# Redesigning an antibody against nuclear transport factor 2

The target is nuclear transport factor 2 from Dictyostelium discoideum.

Target sequence: MQSVDPQVVGVGKQFVEHYYGIFDSNRAGLTQIYQQQTTLTWEGKFLSGADAIVKHIVELPFQQTNRKINSIDCQQTYQPGIMITVTGTLIIDGEAKNQLKFVQVFNLASNNGSFLLINDFFRLVLD

Starting antibody Fv, numbered sequentially along each chain: VH: QVQLVQSGAEVKKPGASVKVSCKAFGYTFTGSFIHWVRQAPGQGLEWVGWISPYSGDTRYAQKFQGRVTMTRDTSISTAYMELSRLRSDDTAVYYCARVTVRDGGFSFSWGQGTMVTVSS VL: DIQMTQSPSSVSASVGDRVTIACQASQYINNFLNWYQQRPGKAPQLLIYKASNLESGVPSRFSGSGSGTDFTLTINSLQPEDFATYYCQQLYLLPATFGGGTKLEIK

Structure prediction before any mutation:
């Protein structure tokens, strides 16, 4: 089979839409998504646990983000879960002339019929 | 071009209040935080706080908690900083600044400053 | 909050000299470090952003380097117009915080 299970892709895309919906509207609400066991690497800084991760995100020096998603790639992982790679562009604080490319990787673990965010990597992509 | 234009110099007595204005030009006023920074004569730069012009939310440096109030009027693209119970050591130039984004980095674009002199 | 320590607090130097100013952050800030030049009676002006990028119109004798926590501003071949006070600033996380400043005096 040379295609990813459509159900895996559907779950991954739904997660991405949910995550960025919260991030771009009220990022303090990401307490709904980050767990005590979650780790985030944000532009090279390693953070562990929901409180530290959300505090870092809330304290970023911008007010608002909007984004255009260019790609979402999903694959099933060993301990049933989903690895998701997202590429896109960010507009920060409504400055359309200052569009920034990004990549973000999410690792979701299967947990009793649902999925939990375990690993998260975020980087701006330099040209 | 982005420009922040501040109100003119003020002379106040101890115990009074001062309200400094910062009018924004050349960008969407509600899009980014407005920061306030002060500088006493011969001294360094001291962050006072920020306001979100979109929501009106504020955060103040601990030193100014209870004495500073930041507001805005989105209809005229203007932010305000009011400092109460003035003391002589509040004598400073008060700057507003907007966060500018370039290449994923953040910096300040500054207003011209407002001199506030507190003397008896 | 991220503390910024800047040294030296003042430098006395001659035209043509090379001057180096250091700035240290109390926590990792990647390269989100800015340098400002402030002339007497004026607002600070952006000199360098993201540790090493010159703002438009800034002479090439200015350069910045560093990442993580340790940063340097260098002025090669000092000119009379470089008399000013220099500040580093981190804007990796709020609140924005500044170094204590370095006053450059021309002999």
């Amino acid at each position: 089979m040379q295609s990813v299970d459509p159900q895996v892709v559907g779950v991954g895309k739904q997660f991405v839409e949910h995550y960025y919906g919260i991030f771009d509207s009220n990022r303090a609400g990401l307490t709904q998504i980050y767990q005590q066991q979650t780790t985030l690497t944000w532009e090279g800084k390693f953070l562990s646990g929901a409180d530290a991760i959300v505090k870092h995100i809330v304290e970023l020096p911008f007010q608002q983000t909007n984004r255009k998603i260019n790609s979402i790639d999903c694959q099933q992982t060993y301990q049933p879960g989903i690895m998701i790679t997202v590429t896109g562009t960010l507009i920060i604080d409504g400055e359309a002339k200052n569009q920034l490319k990004f990549v973000q990787v999410f690792n979701l673990a299967s947990n009793n019929g649902s999925f939990l965010l375990i690993n998260d990597f975020f980087r701006l992509v330099l040209d | 071009q982005v420009q922040l234009v501040q109100s003119g110099a003020e002379v106040k007595k101890p115990g009074a209040s001062v309200k400094v204005s910062c009018k924004a030009f050349g960008y969407t006023f509600t899009g980014s935080f407005i920061h306030w920074v002060r500088q006493a004569p011969g001294q360094g730069l001291e962050w006072v706080g920020w306001i979100s012009p979109y929501s009106g939310d504020t955060r103040y440096a601990q030193k100014f908690q209870g004495r500073v109030t930041m507001t805005r009027d989105t209809s005229i693209s203007t932010a305000y900083m009011e400092l109460s119970r003035l003391r002589s050591d509040d004598t400073a130039v008060y700057y507003c600044a907007r966060v500018t984004v370039r290449d994923g980095g953040f910096s300040f674009s500054w207003g011209q400053g407002t001199m506030v002199t507190v003397s008896s | 909050d991220i503390q910024m320590t800047q040294s030296p607090s003042s430098v006395s130097a001659s035209v043509g000299d090379r001057v180096t100013i250091a700035c240290q952050a109390s926590q990792y800030i990647n390269n989100f470090l800015n340098w400002y030049q402030q002339r007497p009676g004026k607002a600070p002006q952006l000199l360098i952003y993201k540790a090493s990028n010159l703002e438009s119109g800034v002479p090439s004798r200015f350069s910045g380097s560093g990442s993580g926590t340790d940063f340097t501003l260098t002025i090669n071949s000092l000119q009379p117009e470089d008399f000013a006070t220099y500040y580093c600033q981190q804007l990796y996380l709020l609140p924005a915080t500044f170094g204590g400043g370095t006053k450059l005096e021309i002999k």

All structures and outcomes here are computer predictions, not laboratory measurements.

## VH position 33 and its surroundings

Round 1 tries VH F33Q in CDR-H1, which is predicted to be damaging. The phenylalanine lies against target P61, F62 and Q63, whereas glutamine offers only a hydrogen bond to the P61 backbone. The backbone bonds from VH T30 and G31 to target Q63 also disappear, suggesting that the ring helps seat the loop.

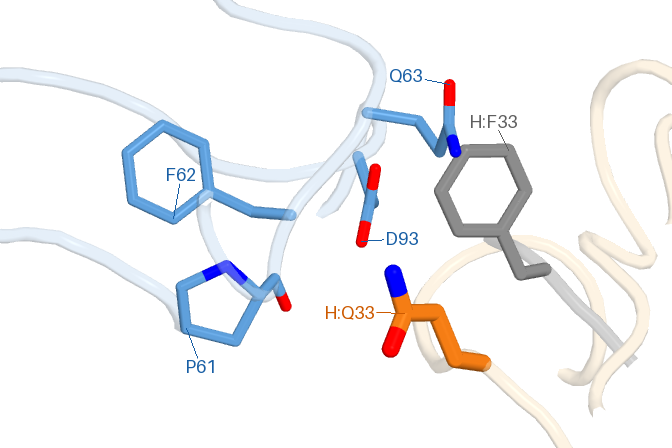
VH F33Q near target P61, F62 and Q63, with the old side chain gray, the new one orange and target residues blue. These views use one predicted model apiece and draw its polar contacts as dashes; a bond that most other predictions lack is treated as absent in the text.

Round 2, VH F33Y + VH Y54N + VL N30S, scores slightly above the starting design and becomes the current lead. Tyrosine keeps a ring against target F62 and Q63, while VH position 54 stays peripheral. In CDR-L1, serine gives up the asparagine's hydrogen bonds to target E43. The contacts don't explain the gain, and no single change can claim it.

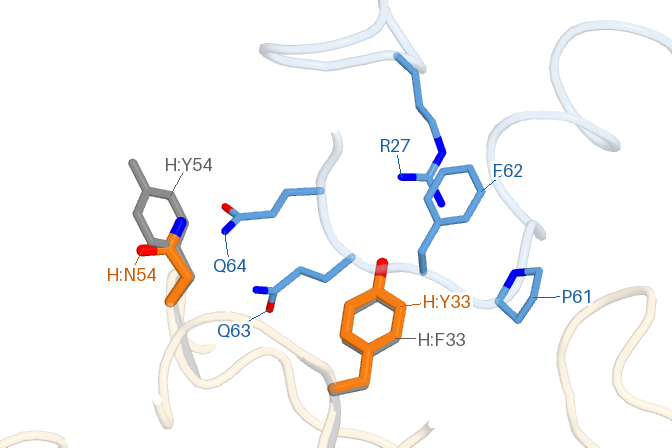
VH F33Y + VH Y54N near target P61, F62, Q63 and Q64.

With VH Y33Q in round 3, predicted binding is far weaker. Glutamine bonds to target D93 and the P61 backbone, but the ring's packing is gone, and VH T30 and G31 again release target Q63. Polar contacts seem a poor substitute for a broad aromatic face here.

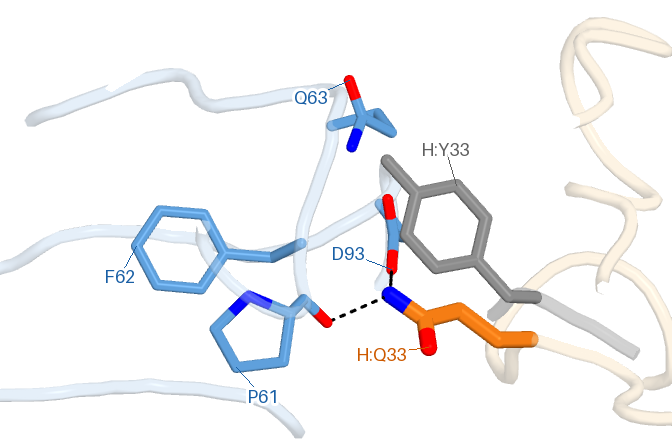
VH Y33Q near target P61, Q63 and D93, with the old binder laid onto the new pose.

## CDR-H3 and the loops around it

Round 4's VH F106L, in CDR-H3, is predicted to be tolerated, leaving the current lead in place. Leucine keeps the phenylalanine's hydrophobic contact with target P61 and F62 but no longer reaches L100. New CDR-H1 contacts, including a hydrogen bond from VH S32 to target D93, may compensate.

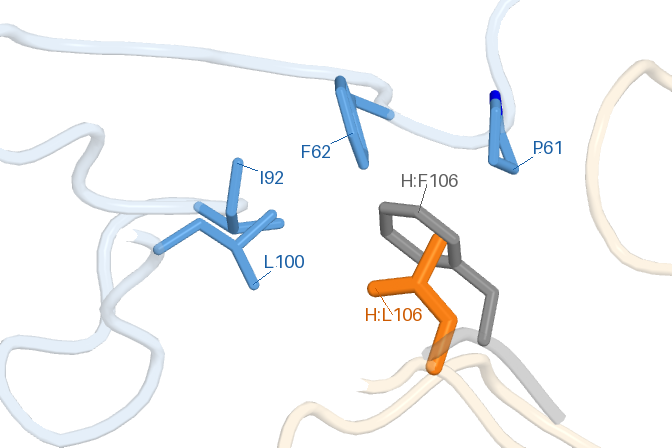
VH F106L beside target P61, F62, I92 and L100.

Round 5 combines VH G31K + VH S32Y + VL L93R and is expected to reduce affinity sharply. In CDR-L3, the leucine rests on target H56, E59 and L60. Arginine gains a salt bridge to target E59 but loses L60 and brings positive charge close to K45 and K55. Both new VH side chains touch target D93, and the tyrosine bonds to target E95 and N98, while VH R98 loses its salt bridge to target E95. Repulsion is a plausible cause, though it is not isolated.

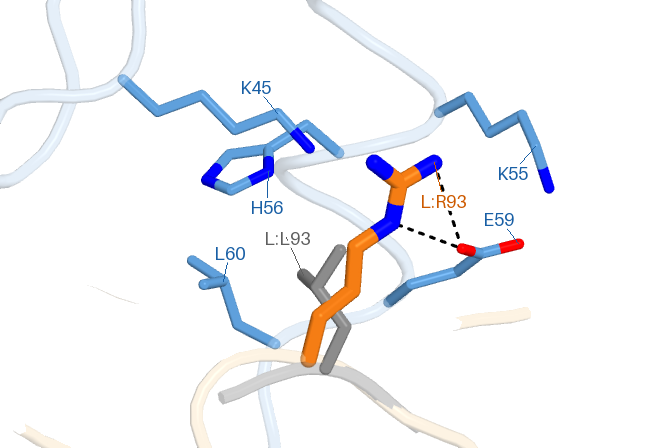
VL L93R among target K45, K55, H56, E59 and L60.

In round 6, VH G31Q + VH Y33Q + VL L94I scores below the current lead. VH Q31 adds contact with target D93, but VH Q33 loses the ring's contact with target F62. The isoleucine preserves a backbone bond to target E59 and contact with P61, yet stops packing against E59 and L60. Either loss could contribute.

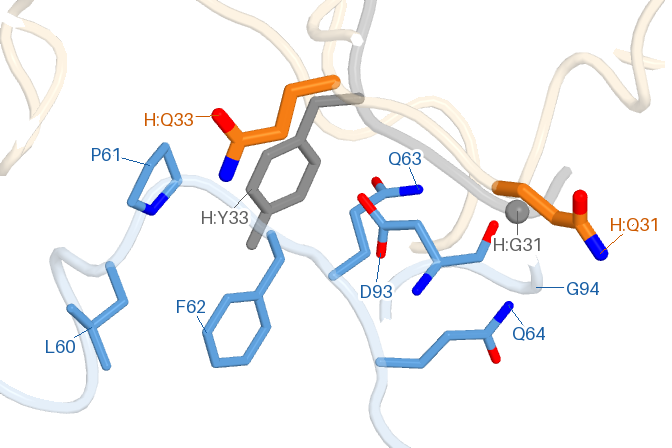
VH G31Q + VH Y33Q near target P61, F62, Q63 and D93.

Round 7, VH G31K + VH R98A + VH F106W, scores level with the current lead and is not kept. Tryptophan extends the hydrophobic contact to target I92 and L124, and lysine reaches target D93 and G94, while alanine removes the salt bridge to target E95. Gains and losses may cancel, or each may matter little.

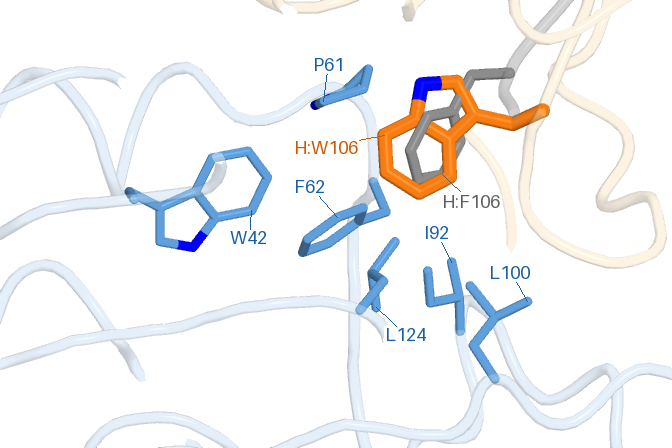
VH F106W among target P61, F62, I92, L100 and L124.

## CDR-L3 beside target W42

VL Y92F, in round 8, is predicted to be advantageous and joins the current lead. The tyrosine lies against target K45 and H56 and hydrogen-bonds to the W42 backbone. Phenylalanine keeps that packing and, lacking the hydroxyl, settles against target W42 itself. The hydrogen bond may not have repaid the cost of taking the hydroxyl out of water.

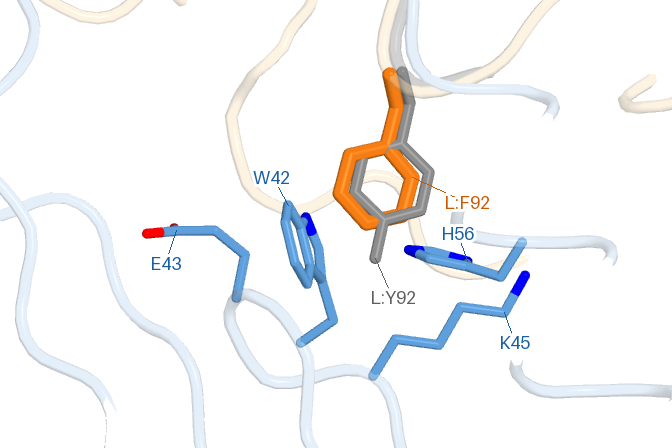
VL Y92F beside target W42, E43, K45 and H56.

## Around target Q63

Round 9 tests VH G31K alone, and predicted binding is about unchanged, so glycine stays. The bond to target Q63 comes from the backbone and survives. Lysine adds contact with target Q64, D93 and G94, apparently to little net effect.

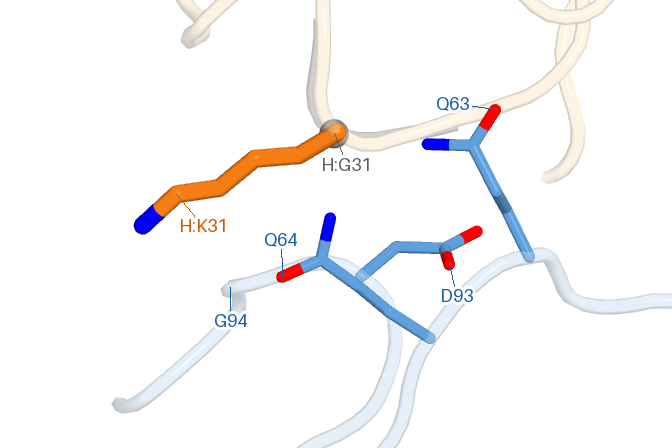
VH G31K near target Q63, Q64, D93 and G94.

Round 10's VH S52D, in CDR-H2, is expected to reduce affinity. Both side chains hydrogen-bond to target Q63, but with aspartate the backbone bonding to that residue shifts from VH G31 to VH S32 and Y33, and VH Y33 leaves target F62. The larger, charged group may disturb the neighboring loop's fit.

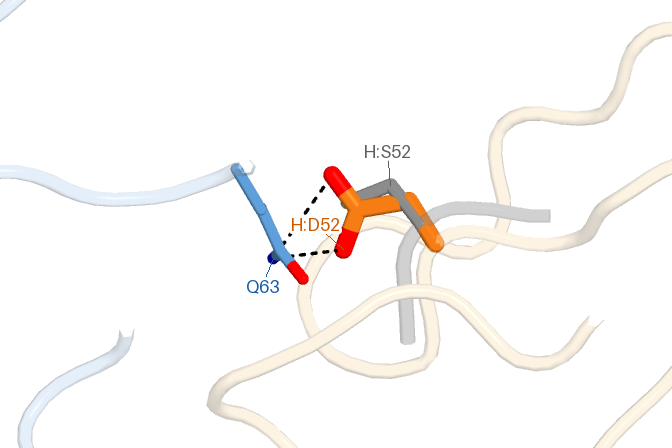
VH S52D beside target Q63.

## The patch at target P61 and F62

Round 11 repeats VH F106L, now with VL F92 present, and predicted binding is weaker. Where phenylalanine covers target P61, F62 and L100, leucine only grazes the first two. The contrast with round 4 suggests that tolerance of a smaller side chain depends on the rest of the design.

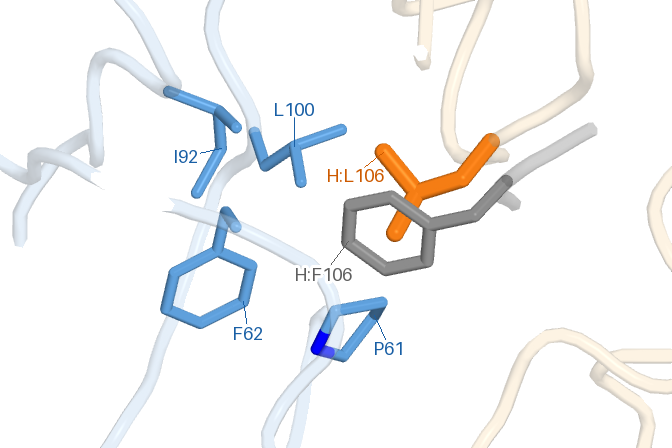
VH F106L near target P61, F62, I92 and L100.

In round 12, VL L91F in CDR-L3 scores below the current lead. Either residue touches target P61, but with phenylalanine both VH V101 and VH F106 lose target L100, and V101 also loses target N98. The extra bulk may nudge CDR-H3 out of position.

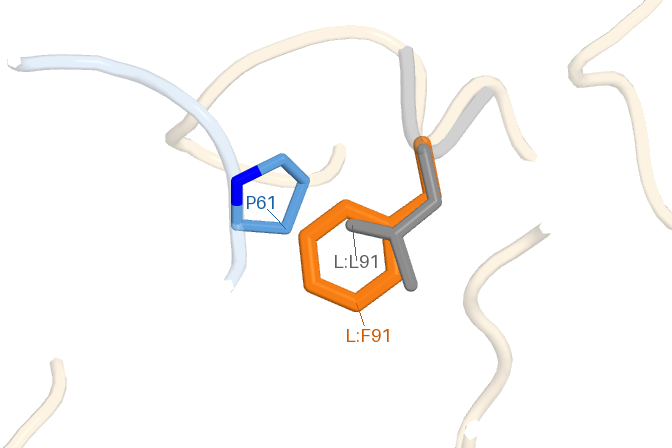
VL L91F beside target P61.

## Across the VH and VL loops

Round 13 brings VH G31N, which is predicted to be tolerated but is not carried forward. Asparagine retains the backbone bond to target Q63, adds hydrogen bonds to Q64 and touches D93. As with lysine, more contacts here bring no clear benefit.

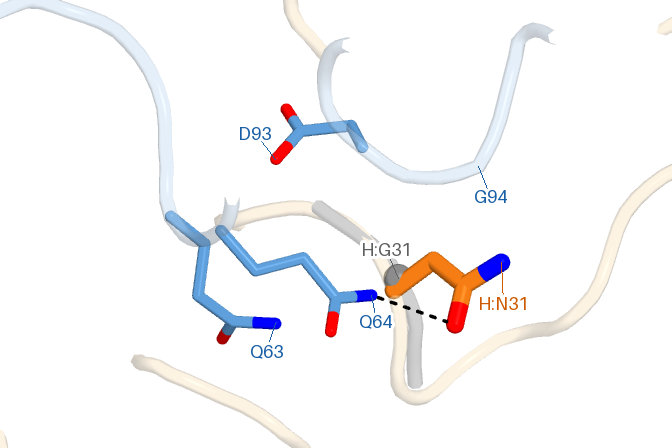
VH G31N near target Q63, Q64, D93 and G94.

Round 14, VH S32Q + VH G104Y + VL K50S, is predicted to be damaging. VH Q32 touches target D93 as serine did. In CDR-H3, tyrosine replaces a glycine that hardly meets the target and reaches target E43, L124 and L126, while the CDR-L2 serine drops a faint contact with that same L126. The salt bridge from VH R98 to target E95 is lost as one forms from VH R59 to target E59. No clear cause stands out.

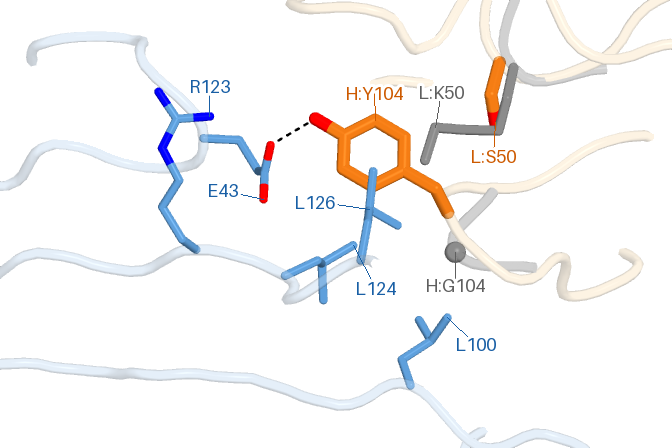
VH G104Y + VL K50S near target E43, L124 and L126.

VH S32H + VH P53Y + VL L94R, in round 15, scores far below the current lead. Histidine adds a bond to target E95, and tyrosine, like the proline, only brushes target Q63. Arginine trades the leucine's packing against target L60 for bonds to the V58 and L60 backbone. Meanwhile, VH T30 and G31 release target Q63 and VH Y33 leaves target F62, so a displaced CDR-H1 may be part of the cost.

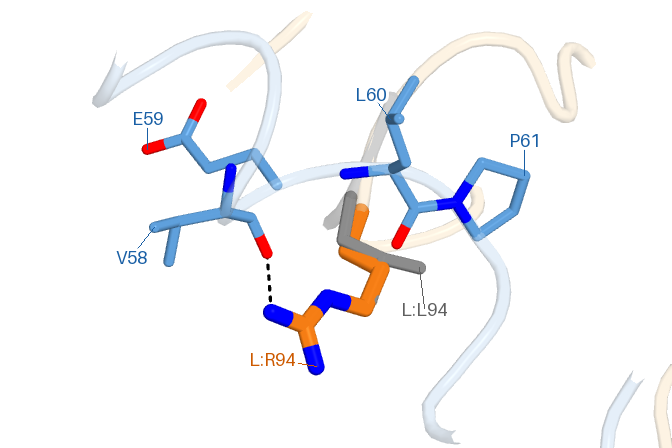
VL L94R beside target V58, E59, L60 and P61.

## Within CDR-H3

Predicted binding is much weaker with round 16's VH F106Q. The ring's packing against target P61, F62 and L100 gives way to glancing contacts. VH Y33 also loses target F62, and VL F92 loses target W42. A flexible, polar amide appears poorly suited to this hydrophobic patch.

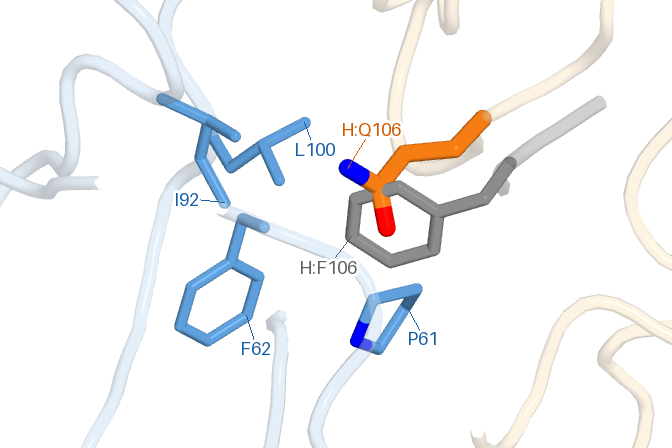
VH F106Q near target P61, F62, I92 and L100.

Round 17 makes VH D103G, which is expected to enhance affinity and is kept. The aspartate only skims target L126, and glycine has no lasting target contact, so the contacts don't explain the gain. Removing a charge near a hydrophobic surface could help, as could glycine's greater backbone freedom.

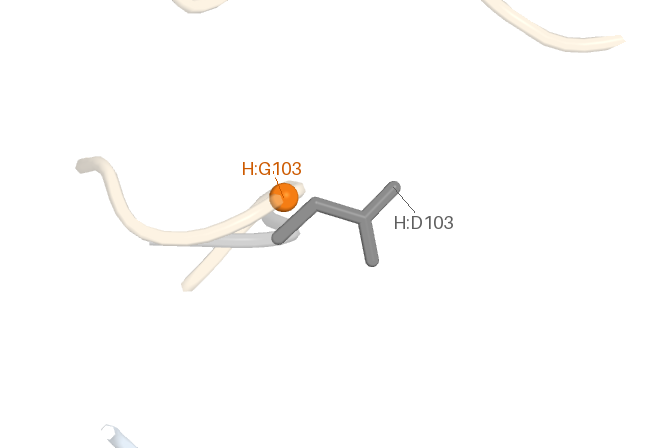
VH D103G, with no target residue close enough to be drawn.

## What this target wants from a binder

The best design carries VH F33Y + VH Y54N + VH D103G + VL N30S + VL Y92F, and its predicted binding is far stronger than the starting design's.

Final sequence: VH: QVQLVQSGAEVKKPGASVKVSCKAFGYTFTGSYIHWVRQAPGQGLEWVGWISPNSGDTRYAQKFQGRVTMTRDTSISTAYMELSRLRSDDTAVYYCARVTVRGGGFSFSWGQGTMVTVSS VL: DIQMTQSPSSVSASVGDRVTIACQASQYISNFLNWYQQRPGKAPQLLIYKASNLESGVPSRFSGSGSGTDFTLTINSLQPEDFATYYCQQLFLLPATFGGGTKLEIK

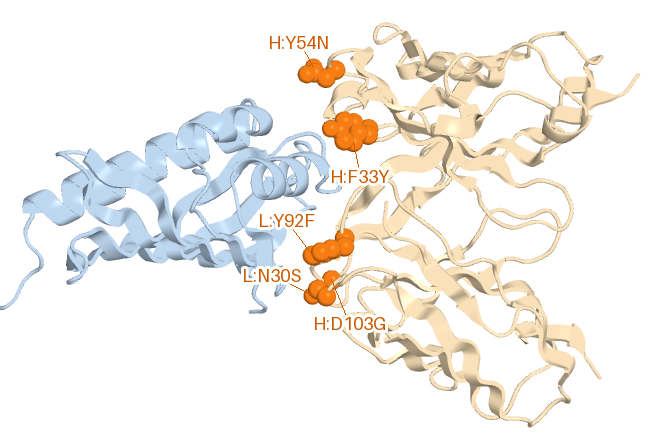
The final complex, with the target pale blue, the binder pale orange and the changed side chains as orange spheres.

The predictions favor an interface built on aromatic rings: tyrosine or phenylalanine at VH 33 against target F62 and Q63, and phenylalanine at VH 106 over target P61, F62, I92 and L100. Tryptophan at VH 106 appears tolerated, though it is tried only in combination. The gains traceable to single changes are phenylalanine over tyrosine at VL 92, beside target W42, and glycine over aspartate at VH 103.

Around these, the favored design holds target Q63 with VH S52 and the backbone of VH T30 and G31. It keeps VH V101 against target I92, N98 and L100, and leucines at VL 93 and 94 along target H56 and E59 to P61.

The predictions disfavor glutamine in place of either VH ring, aspartate at VH 52, phenylalanine at VL 91 and, once VL F92 is present, leucine at VH 106. Arginine at VL 93 or 94 is suspect, though the evidence comes only from combined changes. Overall, they favor preserving close hydrophobic fit over adding hydrogen bonds.